# Shaping an antibody against a KTSC domain-containing protein

The binder covers a leucine-rich helix, its neighbouring loops and the adjoining strands of a KTSC domain-containing protein from Ideonella. Everything said here about structure and binding comes from computational prediction, not measurement.

Target: MPSPPKPVATLDCQTLDGRTIFVTVAKEGRLYHLSTPGERSHICHPSVSSLDGVRREILLVYRARVVPTI

Starting antibody Fv: VH: EVQLVESGGGLVQPGGSLRLSCAASGFTFSSYAMNWVRQAPGKGLEWVSYIDPSGSTTYYADSVKGRFTISRDNAKNSLYLQMNSLRAEDTAVYYCARDASPIPVEGLLGPLYYWGQGTLVTVSS VL: DIVMTQSPLSLPVTPGEPASISCRSSQSLLIPFGYNALDWYLQKPGQSPQLLIYLASYRVSGVPDRFSGSGSGTDFTLKISRVEAEDVGVYYCMQTLPPSTFGQGTRLEIK

Predicted complex (target, then binder):
Amino acid sequence: MPSPPKPVATLDCQTLDGRTIFVTVAKEGRLYHLSTPGERSHICHPSVSSLDGVRREILLVYRARVVPTI
Amino acid sequence: EVQLVESGGGLVQPGGSLRLSCAASGFTFSSYAMNWVRQAPGKGLEWVSYIDPSGSTTYYADSVKGRFTISRDNAKNSLYLQMNSLRAEDTAVYYCARDASPIPVEGLLGPLYYWGQGTLVTVSS
Amino acid sequence: DIVMTQSPLSLPVTPGEPASISCRSSQSLLIPFGYNALDWYLQKPGQSPQLLIYLASYRVSGVPDRFSGSGSGTDFTLKISRVEAEDVGVYYCMQTLPPSTFGQGTRLEIK
């Protein structure tokens, strides 16, 4: 039976108009799932296989950039 | 699977009215901004109108302001375009398109990630 | 309204060779954090448009890496490093500051 998506990270993100949002990244098999509180998960395209691909998906789906950690 | 299906196109005389519908499925309709884009036969794409998720913010191309009204019914997962005072130059295939993001950014549209198949409106005597 | 001007309007290409499409805006499309409010679409014959590139330079997942976008401010370019037969169609740039506008389109054909 397929497992529910397992959280792998919560990323601090900033929208293009400067608001802070938190995007939870989870995996279900090879598929990355992205979510914010109160929203359905977004299932990334199956070709997304790296953190850079996840960042591009966040930019597309949430109009947000991942804030670098210091 | 995200689906957008336009309907309501047809033949109408100049000065007439027509109402287009777009039925949405496979996503939380009320979370996404929606757009209408048209394409006259053999011509390029023209953005027509935008409505935000709540229906409170709308934008229109200058060519349709005052004649066209975009609206949505989130309970019915439906987007509408009321077209009044139609002109020959409004003849086009009309597409509904969904913004990629459920997070509106003020002053920024799109990108338009999901598109319907289009519905043809012909305005002719 | 912001006017978008594409060139060339017709682009015949030999398969395997590069292609380049220019898009210029009448006003700057620069938005905060160095992004540009410009997207690229392809409309293949008989199909609805499909998004290729967003924010000038970001490729949609699943779009082949032979497509790349570049530029900033008012000058933007879409490049195809090696054109394939499946790339035939009309390419549009779109500025995304309301009211939004498309370029006229560039018809890419195999010669």
């Amino acid at each position: 039976m397929p497992s529910p998506p397992k959280p792998v990270a919560t990323l601090d993100c900033q929208t293009l108009d400067g608001r802070t949002i938190f995007v939870t990244v989870a995996k279900e098999g090879r598929l990355y799932h992205l979510s914010t509180p109160g929203e359905r998960s977004h299932i990334c395209h199956p070709s997304v296989s790296s953190l850079d691909g996840v960042r591009r998906e966040i930019l597309l789906v949430y109009r947000a950039r991942v804030v670098p950690t210091i | 699977e995200v689906q957008l299906v336009e309907s309501g196109g047809g033949l109408v005389q100049p000065g007439g009215s027509l109402r287009l519908s777009c039925a949405a499925s496979g996503f939380t309709f009320s979370s996404y901004a929606m757009n209408w884009v048209r394409q006259a036969p053999g011509k390029g794409l023209e953005w027509v109108s935008y409505i935000d998720p709540s229906g409170s913010t709308t934008y229109y191309a200058d060519s349709v302001k005052g004649r066209f009204t975009i609206s949505r019914d989130n309970a019915k997962n439906s987007l509408y375009l009321q077209m009044n005072s139609l002109r020959a130059e409004d003849t086009a295939v009309y597409y509904c398109a969904r913004d990629a993001s459920p997070i509106p950014v003020e002053g920024l549209l799109g990108p338009l990630y999901y598109w319907g198949q289009g519905t043809l409106v012909t305005v002719s005597s | 309204d912001i006017v978008m001007t594409q060139s060339p309007l017709s682009l015949p290409v030999t398969p395997g060779e590069p292609a380049s499409i220019s898009c210029r805006s009448s006003q700057s499309l620069l938005i905060p954090f160095g992004y540009n409010a410009l997207d690229w679409y392809l409309q293949k014959p008989g199909q609805s448009p499909q998004l290729l590139i967003y924010l000038a330079s970001y490729r949609v997942s699943g779009v082949p890496d032979r497509f790349s976008g570049s530029g900033s401010g008012t000058d933007f370019t879409l490049k195809i490093s090696r054109v394939e037969a499946e790339d035939v169609g009309v390419y549009y740039c779109m500025q995304t500051l309301p009211p939004s506008t498309f370029g006229q389109g560039t018809r890419l054909e195999i010669k």

Numbering runs sequentially along each chain. Binder residues carry VH or VL, and unprefixed residues belong to the target.

## CDR-H3 and its neighbours

The first step combines VH T28->V, VH S101->R and VL Y54->K. The threonine hydrogen-bonds to R40, the serine to the V61 backbone beside R63, and the tyrosine to the R56 backbone while lying against L59 and L60. The variant scores far below the start, with no reliable pose. Adding positive charges near target arginines is a plausible cause.

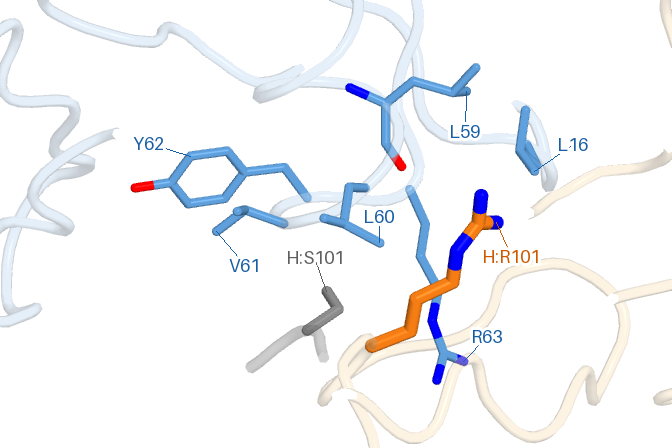
VH S101->R overlaid on the earlier pose near V61 and R63, with the old side chain gray, the new one orange and target residues blue. The close-ups each come from a single predicted structure, whose polar contacts are dashed; the text follows the consensus of the predictions, so the two can differ.

Next comes VH V105->I, where valine touches L16, D17 and R63. This ranks higher and becomes the running best. Isoleucine keeps those partners, probably filling the space better. Backbone hydrogen bonds to R63 appear at VH I103 and VH L109, while the one from VH G110 goes.

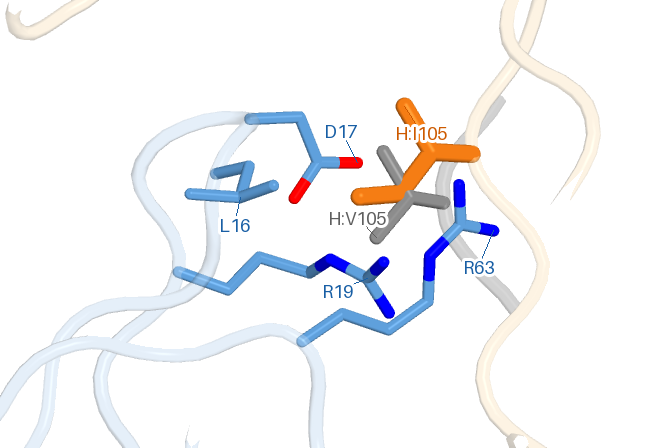
VH V105->I among L16, D17, R19 and R63.

VH I103->L changes a residue that rests on Y62 and bonds to R63 through its backbone. The score is about level, so isoleucine stays. Leucine preserves both contacts, suggesting that branching matters little here.

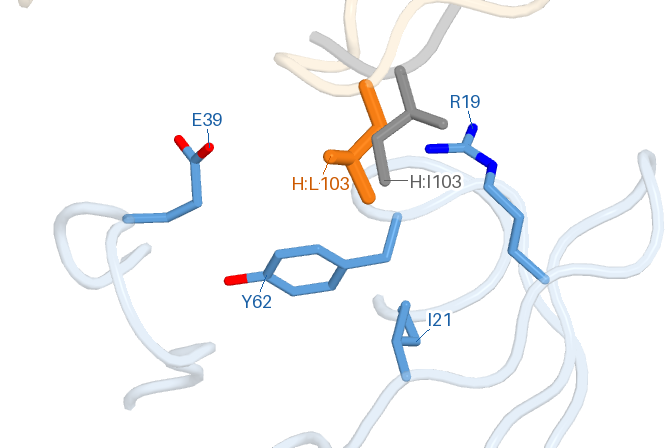
VH I103->L with R19, I21, E39 and Y62.

## The hydrophobic patch and its rim

Step four makes VH A100->G, VL F33->Y and VL Y54->K. The alanine touches L60, the phenylalanine Q14, L16 and R65, and the tyrosine R56, L59 and L60. It ranks far lower, and no dependable pose emerges. The lysine is shared with step one, which makes losing that aromatic ring a suspect, though it is never tested alone.

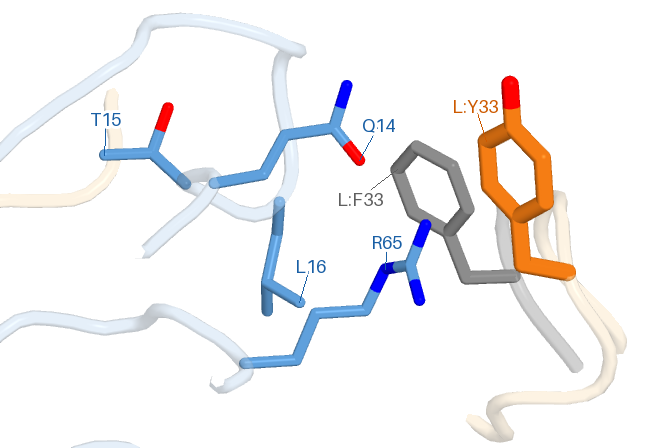
VL F33->Y overlaid on the earlier pose beside Q14, L16 and R65.

VH P104->Y, VH G110->Y and VH P111->N follow. These positions respectively make a backbone bond to R19, graze R63 and sit against L60. The result scores below the running best. All three contacts persist, but VH L108 loses its backbone bond to R63. Removing prolines may loosen the loop.

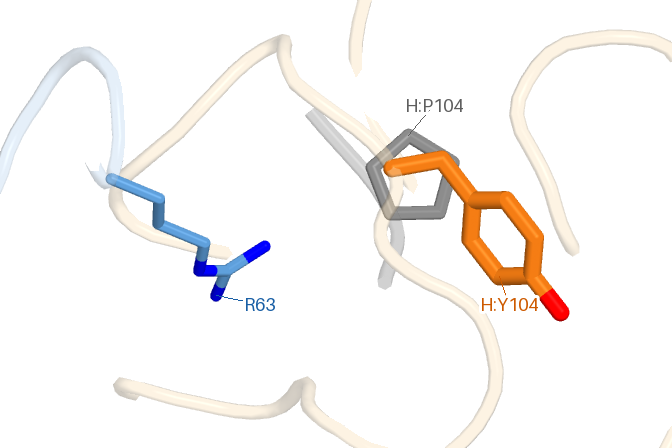
VH P104->Y with R63.

Step six tries VL P32->L, VL Y35->R and VL R59->Y. The proline skims L16, the tyrosine covers L16 and L59, and the arginine lies near the like-charged R56. This scores far below the running best, without a trustworthy pose. An arginine facing two leucines could outweigh any relief from repulsion.

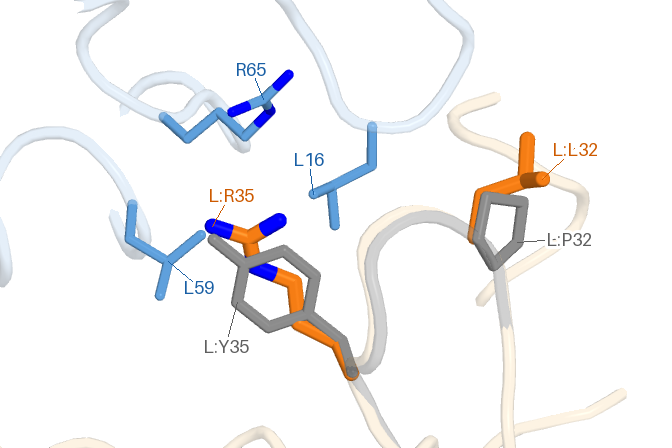
VL Y35->R and VL P32->L overlaid on the earlier pose near L16, L59 and R65.

Then come VH G26->R, at a position without steady contact, VH P104->A, at the backbone bond to R19, and VL S61->A, where serine touches H45 and hydrogen-bonds to E57. The variant ranks higher, and all three carry forward. The arginine stays clear of the target, the R19 and H45 contacts survive, and the E57 bond disappears. The contacts do not explain the gain.

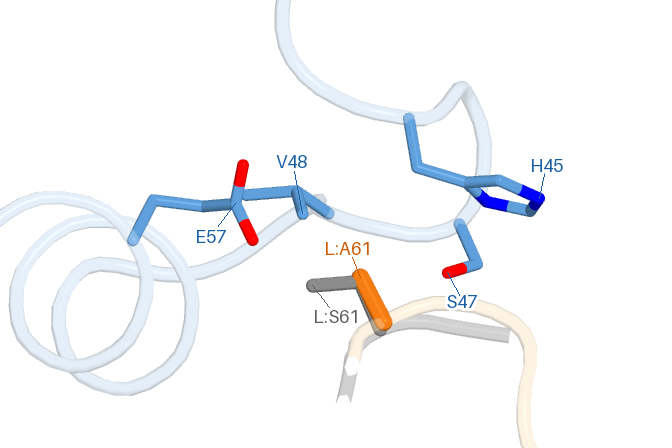
VL S61->A among H45, S47, V48 and E57.

Step eight pairs VH S101->G and VH E106->K with VL Y35->L. The serine contacts V61 and R63, the glutamate has no regular partner, and the tyrosine covers L16 and L59. It scores above the running best and replaces it. Glycine only brushes L60 and V61, lysine finds no partner, and leucine retains L16. Smaller side chains may let the loops settle, but no substitution can be credited separately.

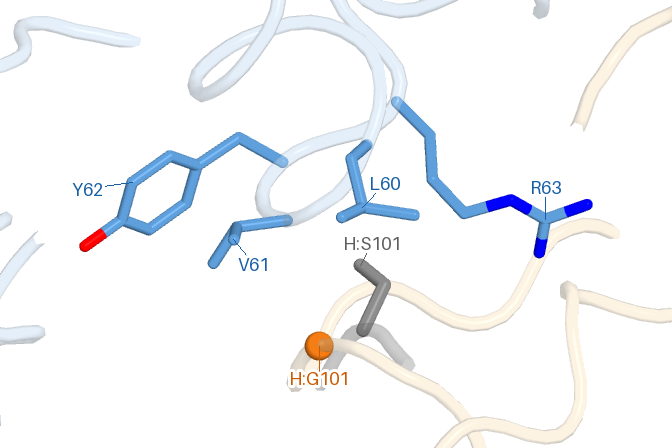
VH S101->G beside L60, V61, Y62 and R63.

## Around V61 and R63

VH P102->Q, VH I105->G and VL L55->F alter residues lying against V61 and Y62, against L16, D17 and R63, and against L59, respectively. The combination ranks far lower. Glutamine makes a backbone bond with V61 and phenylalanine reaches L16, L59 and R63, but glycine loses the isoleucine's contacts. That lost packing probably hurts, as may the vanished bond from VH L108 to R63.

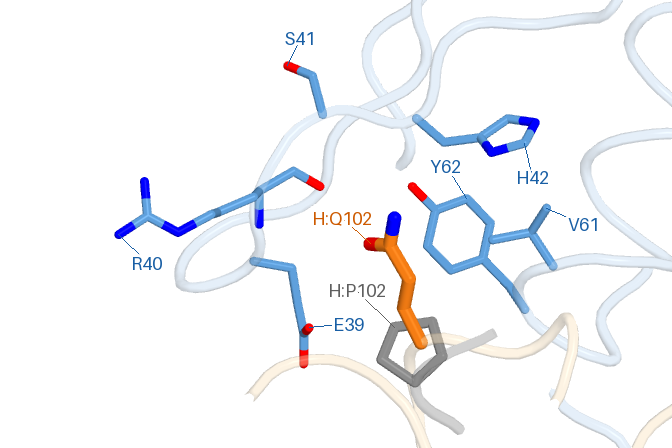
VH P102->Q with E39, R40, V61 and Y62.

Step ten makes VH S31->V, VH G101->Y and VL L55->I. The serine grazes E39, the glycine L60 and V61, and the leucine packs against L59. The score falls far below the running best. The pose shifts, with valine near G38, tyrosine on V61 and isoleucine on L60, while VH A100 and VH P102 leave L60 and V61. The bulky tyrosine may be displacing the loop.

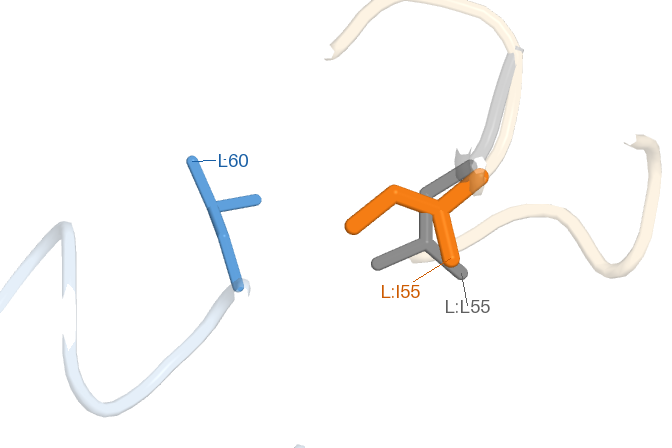
VL L55->I beside L60, with the old binder overlaid on the new pose.

Next are VH D99->E, VH I103->L and VL Y58->F. The aspartate lightly touches R63, the isoleucine meets Y62 and R63, and the tyrosine lies on R56 and L59. The ranking is essentially unchanged, and none is kept. Glutamate forms a salt bridge with R63, leucine moves to T15, R19 and I21, and phenylalanine retains the tyrosine's partners, so that hydroxyl looks dispensable.

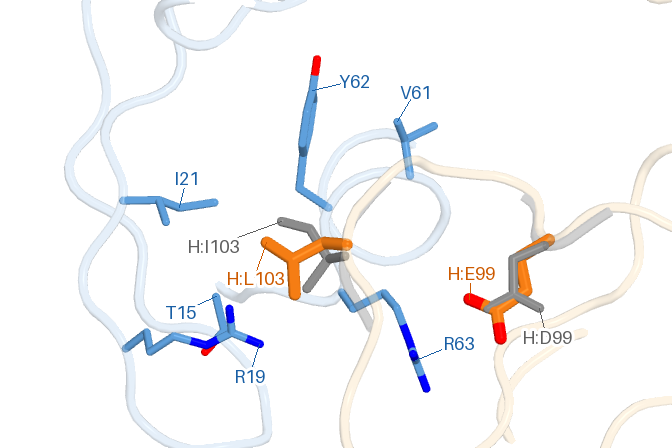
VH I103->L and VH D99->E with R19, I21, Y62 and R63.

VH I105->R alone replaces the side chain nestled among L16, D17 and R63. It ranks far lower. Arginine still touches D17 but abandons L16 and approaches the positive R19, while other CDR-H3 contacts with L60, V61 and Y62 are lost. The site appears to want hydrophobic packing despite the nearby acid.

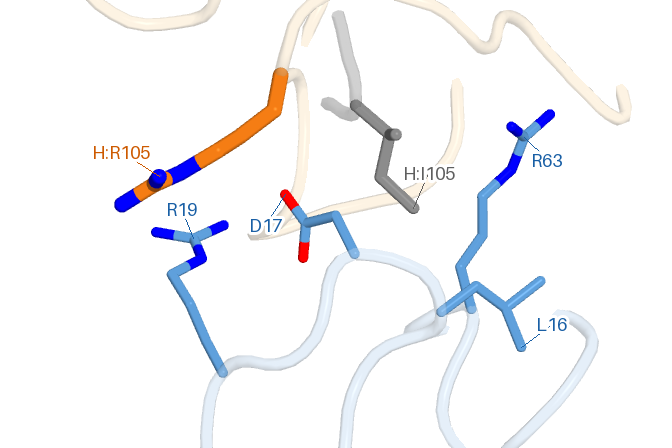
VH I105->R among L16, D17, R19 and R63.

## Along the helix

Step thirteen combines VH D99->S, VH L109->V and VL Y54->F. The aspartate grazes R63, the leucine's backbone bonds to it, and the tyrosine bonds to R56 while covering L59 and L60. It scores about even with the running best, which stands. Serine loses contact, valine keeps the backbone bond, and phenylalanine holds both leucines without the R56 bond. The ring seems to matter more than its hydroxyl.

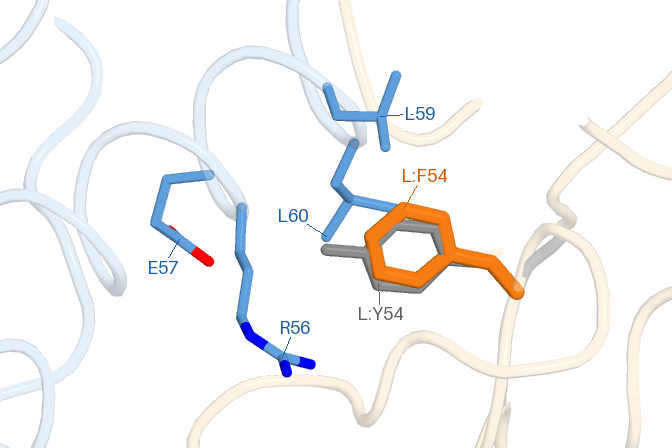
VL Y54->F beside R56, L59 and L60.

VL Y54->F returns with VH G110->W and VL Y58->K. The glycine skims R63, and the two tyrosines together cover R56, L59 and L60. This variant ranks far lower and yields no credible pose. Since the phenylalanine was tolerated before, crowding by tryptophan or lysine repelling R56 is a likelier cause.

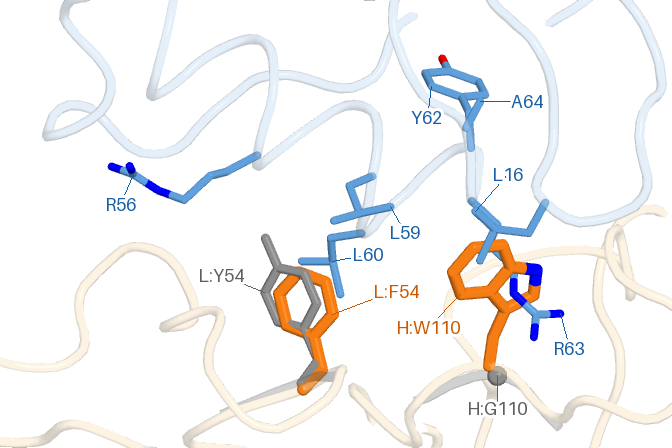
VL Y54->F and VH G110->W overlaid on the earlier pose near R56, L59, L60 and R63.

Step fifteen tries VH P102->L, VH L109->E and VL L35->V, at residues that contact V61 and Y62, R63, and L16, respectively. It scores below the running best. The new leucine and valine keep their partners, but positions VH 103 and VH 109 lose their backbone bonds to R63. A new salt bridge from VH D99 to R63 apparently does not compensate.

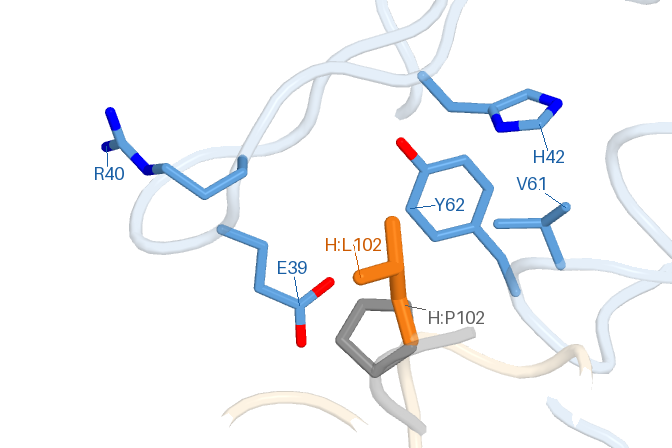
VH P102->L with E39, R40, V61 and Y62.

VH Y113->I, VL L55->I and VL A61->V change side chains resting on L60, L59 and H45, respectively. The variant ranks far lower. The VH isoleucine misses L60, the VL isoleucine keeps L59, and valine adds V48. Backbone bonds from VL G62 to S47 and VH L108 to R63 disappear. Uncovering L60 and crowding the S47 loop could both contribute.

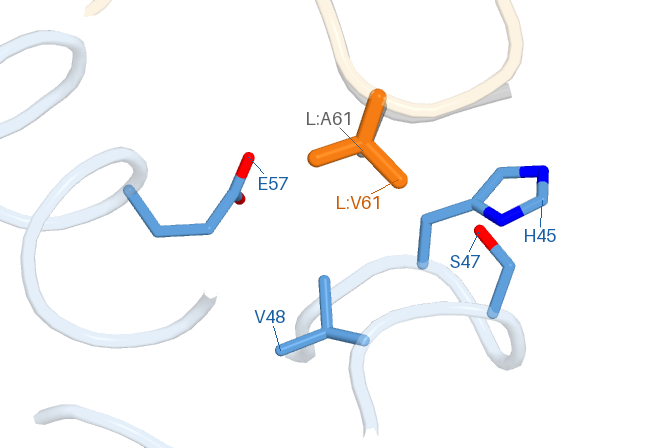
VL A61->V among H45, S47, V48 and E57.

## What the target wants

The overall best comes from step eight and scores far above the start, with a confidently predicted interface. It carries VH G26->R, VH S101->G, VH P104->A, VH V105->I, VH E106->K, VL Y35->L and VL S61->A.

Final design: VH: EVQLVESGGGLVQPGGSLRLSCAASRFTFSSYAMNWVRQAPGKGLEWVSYIDPSGSTTYYADSVKGRFTISRDNAKNSLYLQMNSLRAEDTAVYYCARDAGPIAIKGLLGPLYYWGQGTLVTVSS VL: DIVMTQSPLSLPVTPGEPASISCRSSQSLLIPFGLNALDWYLQKPGQSPQLLIYLASYRVAGVPDRFSGSGSGTDFTLKISRVEAEDVGVYYCMQTLPPSTFGQGTRLEIK

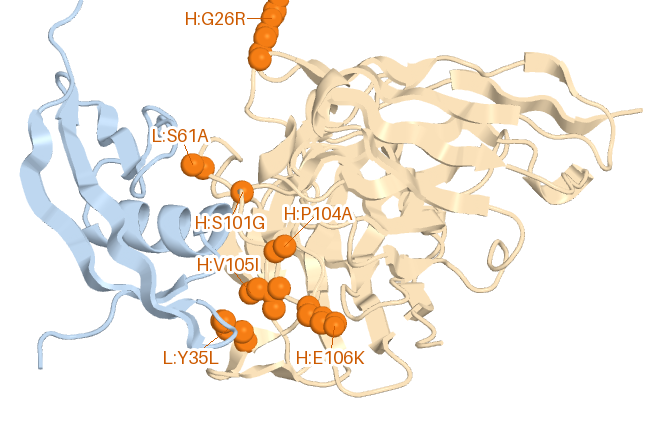
The final complex, with the target pale blue, the binder pale orange and changed side chains as orange spheres.

The predictions favor hydrophobic cover over L16, L59, L60, V61 and Y62. Isoleucine at VH 105 has the most direct support, and either isoleucine or leucine suits VH 103. Evidence from combined substitutions favors aromatic rings at VL 54, VL 58 and VH 113, leucine at VL 35 and VL 55, proline at VH 102, and small residues at VH 101 and VL 61.

They also favor a CDR-H3 backbone that hydrogen-bonds to R63 and R19, whereas a salt bridge from VH 99 brings no evident benefit. Avoid arginine at VH 105 and, more tentatively, positive charges facing the leucines or R56 and bulky side chains at VH 101 and VH 110.